# Reading a minibinder's interface with an EVE domain protein

The target is an EVE domain-containing protein from Chloroflexota, or possibly one domain of it. Its partner is a helical minibinder of 91 residues.

Target sequence: MANTYWMIVTDKNNFNITEEKGFSIQGIDFRNRRKAVRMTENDRVLYYIKESRSFSATVTVTSDCFEDDSKIWENNNSDEKFPFRVNIEPNVVLKPEKFLDALQIAPTMEYIKKWPPESWYMAFYGMLHILSQRDFHFIENEMNRINRLNK

Starting binder: SKDEEEEELEEKIQKLKLKLAKLLSKNKKKKPFYAKIAEKIDDNAVNIKELKEAIKILEKLIKFAEKDIDEKKAESVEKIAESLFKMKKLN

Co-folded model of the target and the binder:
Amino acid sequence: MANTYWMIVTDKNNFNITEEKGFSIQGIDFRNRRKAVRMTENDRVLYYIKESRSFSATVTVTSDCFEDDSKIWENNNSDEKFPFRVNIEPNVVLKPEKFLDALQIAPTMEYIKKWPPESWYMAFYGMLHILSQRDFHFIENEMNRINRLNK
Amino acid sequence: SKDEEEEELEEKIQKLKLKLAKLLSKNKKKKPFYAKIAEKIDDNAVNIKELKEAIKILEKLIKFAEKDIDEKKAESVEKIAESLFKMKKLN
């Protein structure tokens, strides 16, 4: 009942790797391990793409966190293996040309209200964040509207 | 405990990042440089020693942003941040 609403900040390449895996698994970096071990079945995840400052997809967590250091994702600046993993399943997945620009949404989010409007993206530094239920559902609803307009 | 100390250090880092963000909103020319250093810290500091170094770097960036200190002095902070980043790369 009391699900956690997560935001995962990723680069485009690692998002593409997750998509190529059919949105079946997501790994979390070592720095965020204390939050990652709290992830459990029925939690929700919103993906944010750093390069485009946009929201790309939502998924549902389908397992508890487990450790696995097999190589799936990449980090150019370290040997980070993203070893804290959960199984996931996709909910809303946008095409890259339809990713939801975060610029107009982020200043209104409860998560980042105290951040300057011109610097809101600094609040998103780090891979794993907790969102309010209100923010998550608002963003997912906007993403659903975009998907319907593709028809 | 070590978990409690890490949490306190991470909380301080978040407060310093917010302070830096507020200062940088007033100085667009320096914003990309200092924001890039803050991002590298968030990506790479994973233990108590590195978290303490991250705090020192953020405090220097805030001081430079408050005093509008020239970019040459800020280069030493960039080298310190790159060293922190590179240590994680070589293990």

The target's site has a basic patch (R31, R33, R34) and a largely aromatic and nonpolar stretch (W115, P116, Y121, M122, Y125), bordered by E118 and S119. The binder meets it mainly through helices 1 and 2 and the loop after them. All structures and outcomes here come from a prediction model, and real binding may differ.

Each trial mutates the parent sequence, meaning the best design so far. Mutations always refer to the binder.

## 1. N91->R

Is the target bound less tightly after N91->R?

Result: No, predicted binding is about equally tight. The binder's last residue only grazes target D79, whether it is asparagine or arginine, and the added charge forms no salt bridge. The parent sequence stays.

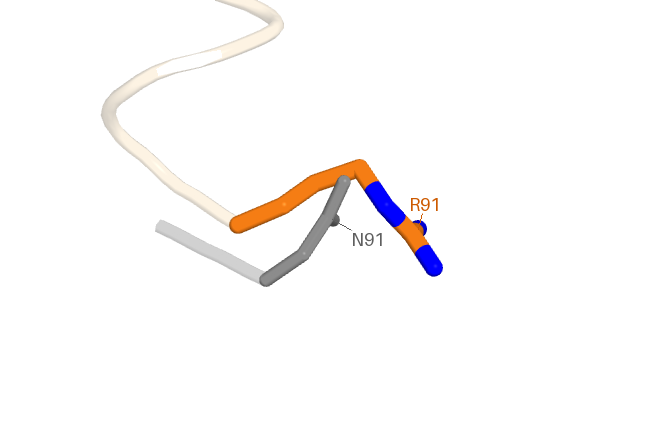
N91->R, with no target residue near enough to draw; close-ups show old side chains in gray, new ones in orange and target residues in blue. In every panel, a dashed line is a polar contact in that particular model; only those that persist from model to model count as bonds in the text.

## 2. S25->L

Does S25->L improve affinity for the target?

Result: No, predicted affinity drops. Binder S25, in helix 1, rests against target P116, but with leucine there the model cannot place the binder reliably. The space may be too tight for a larger side chain. Serine stays.

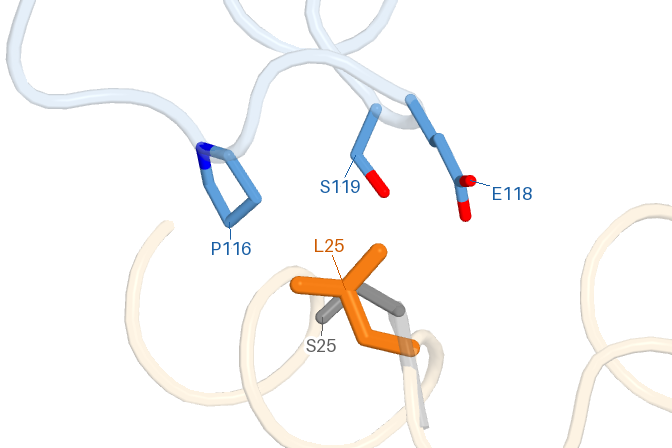
S25->L beside target P116, E118 and S119.

## 3. E6->M

If the E6->M variant were built, would it beat the parent sequence?

Result: Probably not; they are predicted to be even. Binder E6, in helix 1, forms salt bridges with target R33 and R34, while methionine simply lies against R33. Binder E10 also loses its bridge to R34, but E7 gains one, so neighboring acids may compensate. The mutation is not kept.

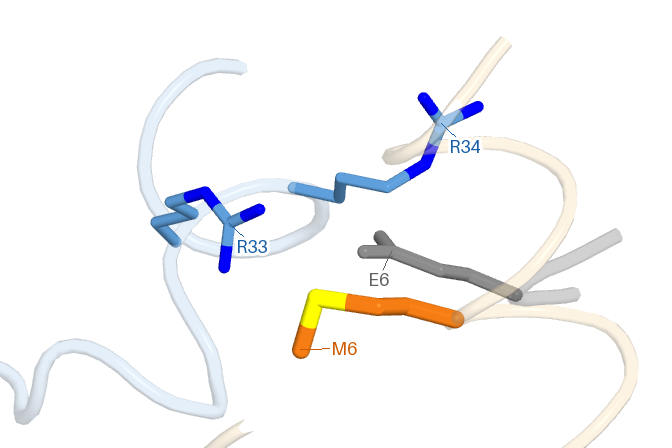
E6->M beside target R33 and R34.

## 4. K17->L

Is K17->L a help, a hindrance, or neither?

Result: A help, by prediction. In helix 1, lysine lies against target W115, whereas leucine settles against target Y125. A nonpolar side chain probably suits these aromatic surroundings because it brings no charge to bury. Although binder K31 loses its hydrogen bond to target S119, this becomes the parent sequence.

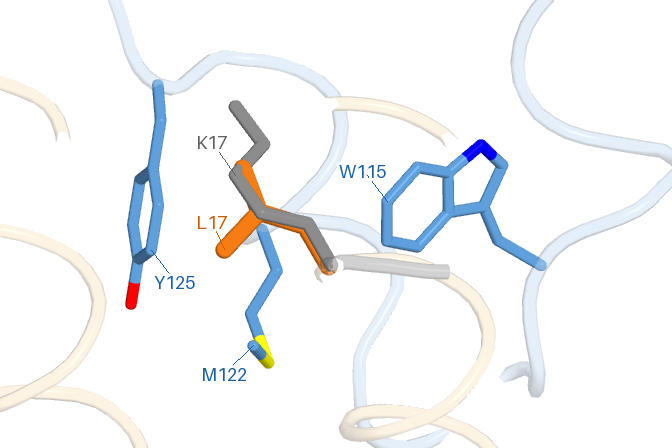
K17->L among target W115, M122 and Y125.

## 5. E50->Y + M87->E

Would binding suffer with E50->Y + M87->E?

Result: No, it is predicted to improve. Neither position, in helices 3 and 4 respectively, makes lasting contact with the target before or after. Binder L17 now also reaches target W115, while binder V46 slips from target F30. Any benefit is presumably indirect and cannot be assigned to either mutation. Both are carried forward.

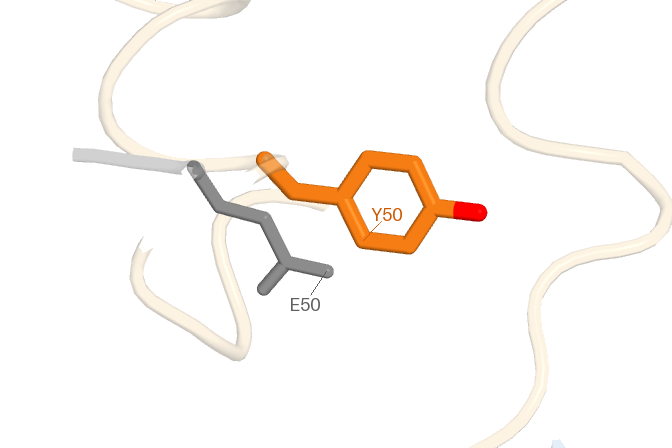
E50->Y, with no target residue near enough to draw.

## 6. D42->E + A45->G

Is D42->E + A45->G worth synthesizing for tighter binding?

Result: No, it is predicted to bind far worse. Binder D42, in helix 2, forms a salt bridge with target R31. The longer glutamate loses that bridge and hydrogen-bonds to the backbone of target G126. Both mutated positions keep their backbone hydrogen bonds to R31, though glycine may loosen the loop. Either change could be responsible, and both are dropped.

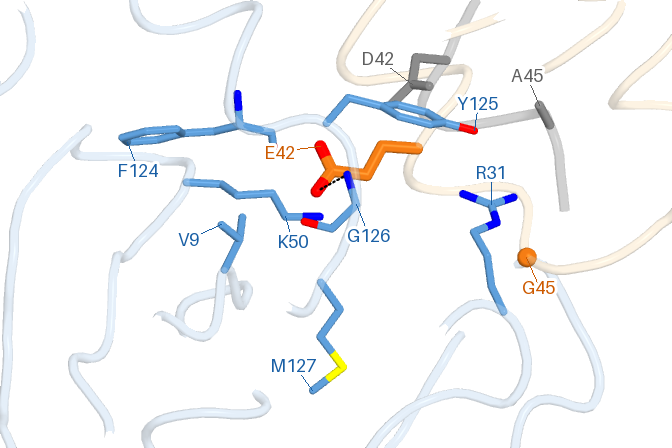
D42->E + A45->G near target R31, Y125 and G126, with the old binder laid onto the new pose.

## 7. E6->K + E10->Q

Does E6->K + E10->Q weaken the hold on the target?

Result: Yes, the predicted hold is far weaker. In the parent sequence, these helix 1 glutamates pair with target R33 and R34 (E6) and R31 (E10). The variant has no dependable modelled placement. Losing E6 alone is tolerated in trial 3, so removing both acids, or facing arginines with lysine, is the likely trouble. Neither mutation is kept.

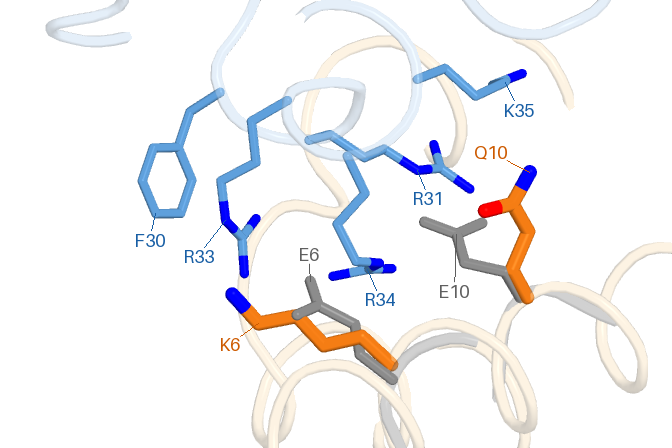
E6->K + E10->Q near target R31, R33 and R34, with the variant laid onto the earlier design's pose.

## 8. K36->D + V46->G

Can K36->D + V46->G raise affinity?

Result: No, computed affinity falls. Position 36, in helix 2, goes from no lasting contact to brushing target R53. In the loop, glycine gives up valine's light touch on target F30 and R31. Binder E6 also loses its bridge to target R34, while D3 gains one to R33. A more flexible loop may contribute, but the mutations are not separated. Both are discarded.

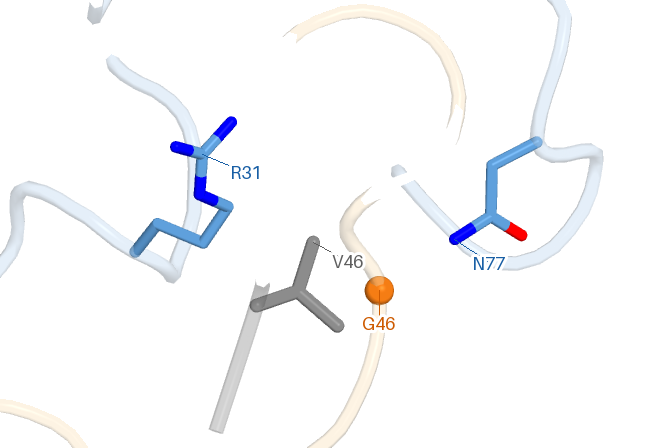
V46->G near target R31 and N77.

## 9. I13->V + A35->S

Would I13->V + A35->S outdo the parent sequence?

Result: Probably not; it is predicted to fall short. Position 13, in helix 1, skims target R31 either way. In helix 2, serine keeps alanine's contacts with target Y121, M122 and Y125 and adds a hydrogen bond to Y121. However, binder L17 loses target W115, and A45 loses its backbone bond to target R31. These losses may outweigh the new bond. The parent sequence stands.

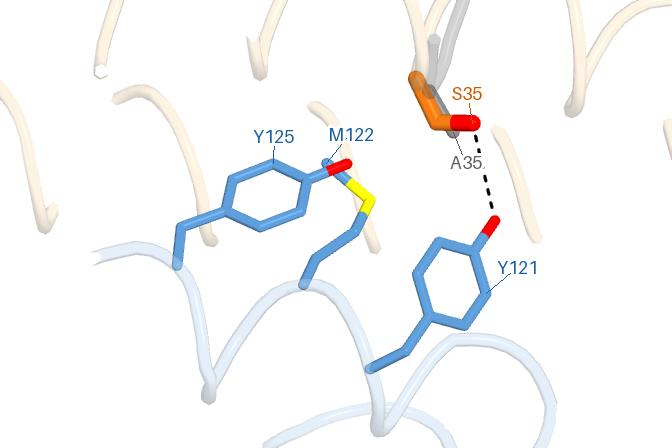
A35->S against target Y121, M122 and Y125.

## 10. L61->K

What is the verdict on L61->K: help, hindrance, or neither?

Result: A predicted hindrance. Neither side chain at this helix 3 position engages the target, yet the binder sits differently, with its E6 losing the bridge to target R34 and its S25 leaving target E118. Leucine may support the binder's own fold in a way that charged lysine cannot. It is retained.

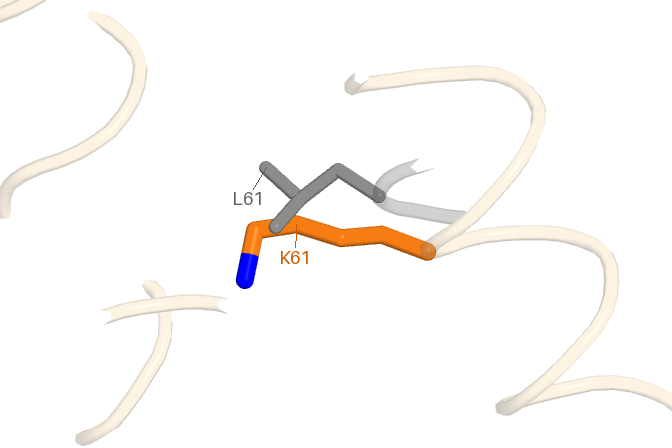
L61->K, with no target residue near enough to draw.

## 11. A38->S + V46->I

Does binding suffer after A38->S + V46->I?

Result: Yes, modelled binding suffers. Position 38, in helix 2, stays at the fringe of target M122 and Y125, while the loop's isoleucine finds target S78. Binder K31 and A35 lose their hydrogen bonds to target E118 and Y125, respectively. Helix 2 seems less well seated, though either mutation could cause that. Neither is adopted.

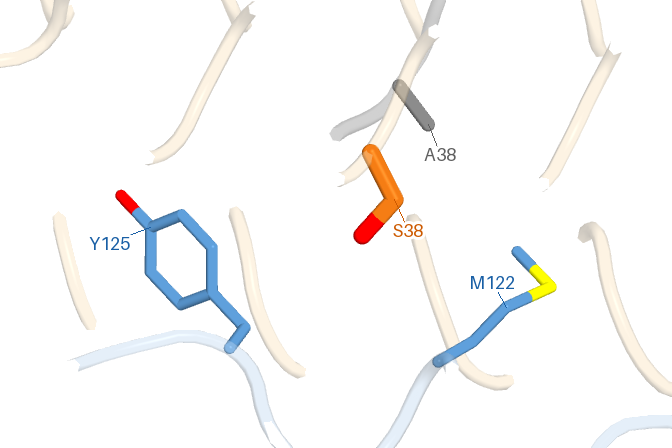
A38->S beside target M122 and Y125.

## 12. L17->K + V46->S

For tighter binding, is L17->K + V46->S worth making?

Result: No, far weaker binding is expected. Where leucine nestles against target W115 and Y125, lysine only brushes them and M122. Position 46 remains marginal, and a new salt bridge from binder D43 to target K50 does not rescue the design. This agrees with trial 4, although serine may share the cost. The parent sequence is unchanged.

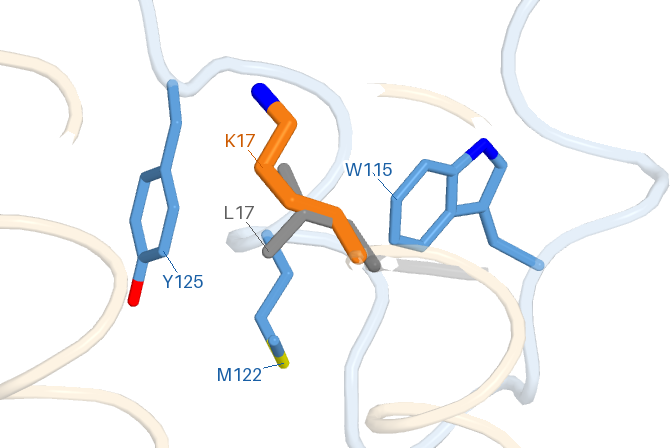
L17->K among target W115, M122 and Y125.

## 13. K31->L + N91->R

Is the target held less tightly with K31->L + N91->R?

Result: No, far more tightly, the model predicts. In helix 2, binder K31 hydrogen-bonds to the backbone of target E118; leucine instead fits against E118 and S119. Binder A21 trades its contact with target P116 for a backbone hydrogen bond to S119. R91 stays clear of the target and is neutral alone in trial 1, so leucine probably drives the gain, perhaps by covering this edge without burying a charge. Both mutations enter the parent sequence.

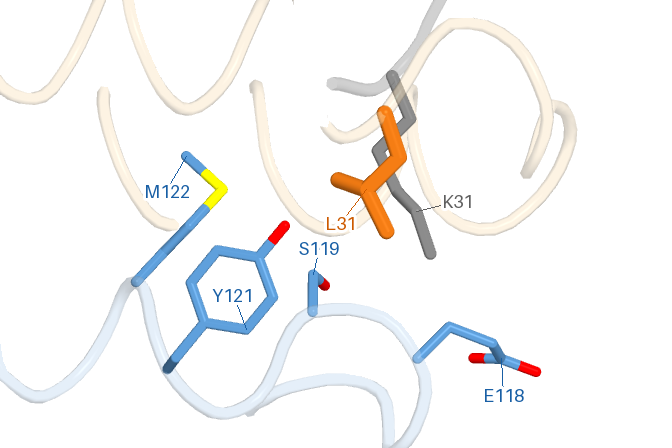
K31->L beside target E118, S119, Y121 and M122.

## 14. E10->D + K36->F

Does affinity improve with E10->D + K36->F?

Result: No, predicted affinity drops sharply. The shorter aspartate forms salt bridges with target R31 and R34 but lacks glutamate's close packing against R31. Position 36 only grazes target Y125 in either form. Binder A21 loses its bond to target S119, and S25 leaves target E118. Charge pairing alone seems insufficient, though phenylalanine could also be responsible. Both are set aside.

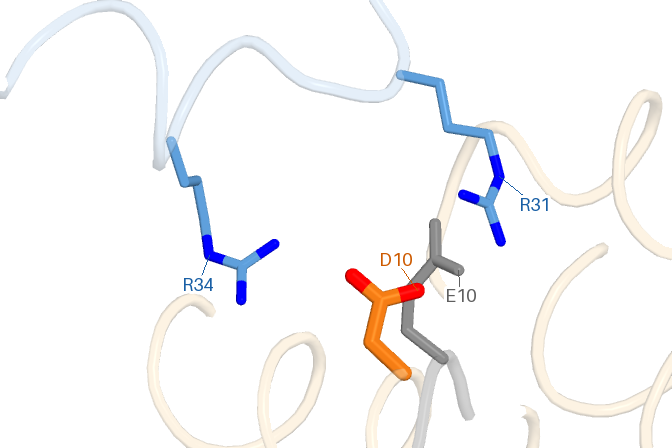
E10->D facing target R31 and R34.

## 15. L17->F + E39->D

If built, would L17->F + E39->D beat the parent sequence?

Result: Probably not; it is predicted to fall far short. Phenylalanine keeps leucine's contacts with target W115 and Y125. In helix 2, aspartate stays against Y125 and adds a salt bridge to target K50. Meanwhile, binder S25 and K28 both leave target E118. The bulkier ring may push helix 1 outward, but its effect is not isolated. Neither mutation is kept.

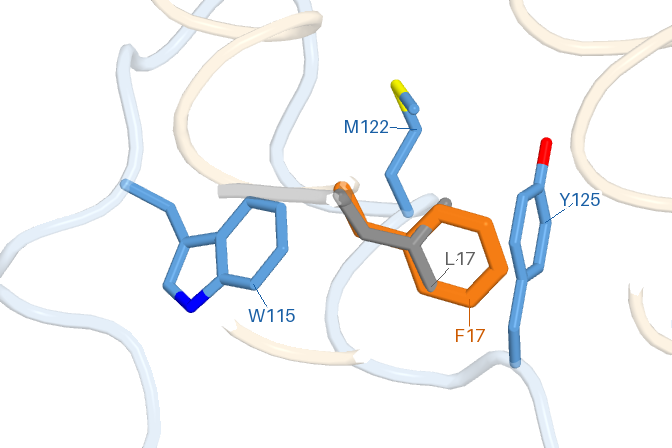
L17->F among target W115, M122 and Y125.

## 16. E6->D + L31->N

Does E6->D + L31->N help, hinder, or do neither?

Result: It is predicted to hinder greatly. Aspartate preserves the bridges to target R33 and R34. Asparagine replaces leucine's packing with hydrogen bonds to target E118, S119 and Y121, and binder A21 loses its bond to S119. Together with trial 13, this suggests that binder position 31 prefers nonpolar contact, although D6 is not tested alone. The parent sequence remains.

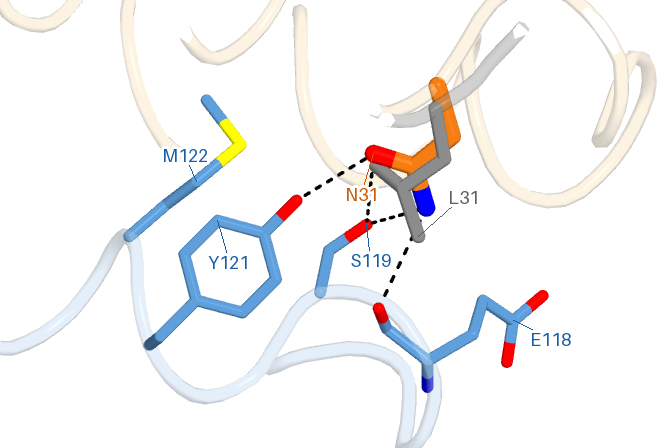
L31->N beside target E118, S119, Y121 and M122.

## 17. E39->F

Would E39->F harm binding?

Result: Yes, severely, according to the prediction. Binder E39 lies against target Y125, and phenylalanine extends that contact to Y121 and M122. But binder A35 loses its backbone hydrogen bond to Y125. The ring may wedge helix 2 out of position despite touching more of the target. Glutamate stays.

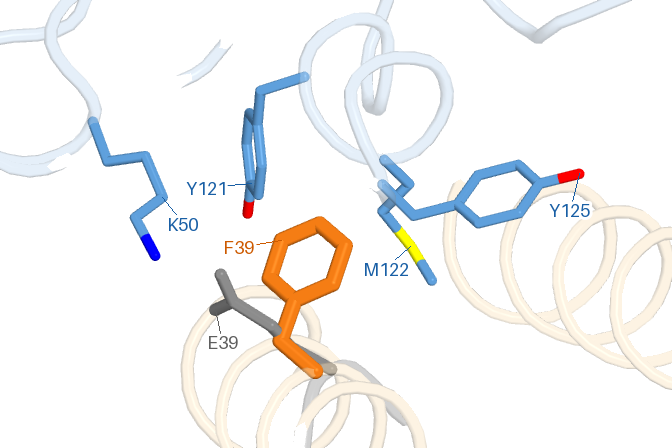
E39->F near target K50, Y121, M122 and Y125.

## 18. L51->F

Is L51->F worth synthesizing for a tighter binder?

Result: No, it is expected to bind worse. In helix 3, leucine just reaches target R31, while phenylalanine presses against it. Binder E10 loses its packing against that arginine, and binder A21 and S25 lose contacts with target S119 and E118. The ring may crowd a residue the binder already engages well. Leucine is kept.

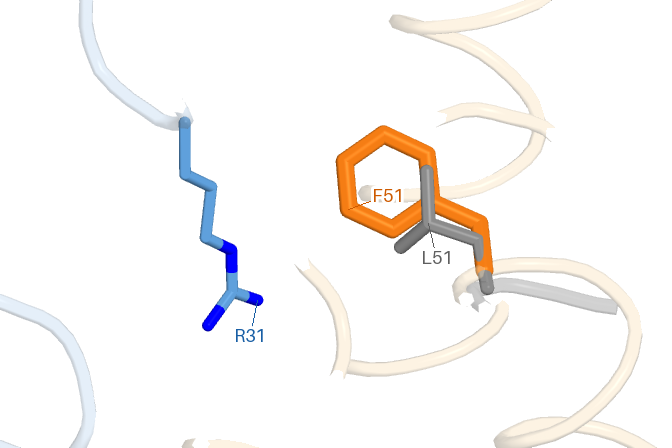
L51->F beside target R31.

## What this target wants

The best design comes from trial 13 and carries K17->L + K31->L + E50->Y + M87->E + N91->R. It is predicted to bind far better than the start, with a confidently modelled interface.

Final binder: SKDEEEEELEEKIQKLLLKLAKLLSKNKKKLPFYAKIAEKIDDNAVNIKYLKEAIKILEKLIKFAEKDIDEKKAESVEKIAESLFKEKKLR

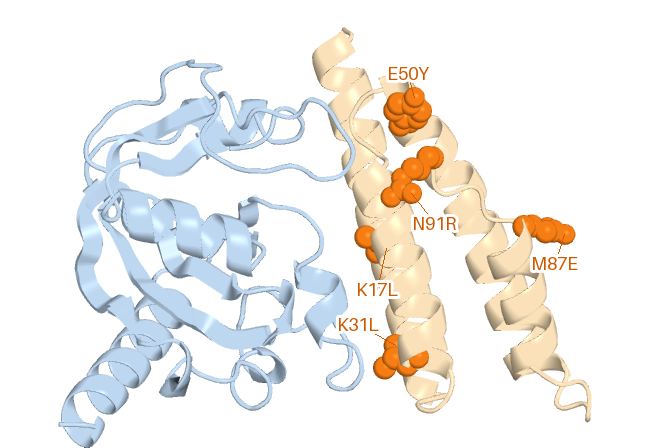
The final complex, with the target in pale blue, the binder in pale orange and side chains that differ from the start as orange spheres.

The predictions favor leucine at binder position 17, against target W115 and Y125, and at binder position 31, against target E118 and S119. Binder L18 and L20 extend the nonpolar surface. Small residues at binder positions 21, 25 and 35 appear to let the helices sit close, with A21 and A35 making backbone hydrogen bonds to target S119 and Y125.

Facing the target's arginines, the predictions favor an acidic surface: binder D3, E6 and E10 on helix 1, and D42 on helix 2. E6 can give way to methionine, but variants that alter E10 or D42 fare far worse, always alongside a second mutation.

The predictions argue against bulk at binder position 25, phenylalanine at 39 or 51, and lysine at 61. With less certainty, they also disfavor polar side chains at 17 and 31, and glycine in the loop after helix 2. An added hydrogen bond, salt bridge or aromatic contact often accompanies weaker predicted binding, so judge each mutation by what the whole interface keeps.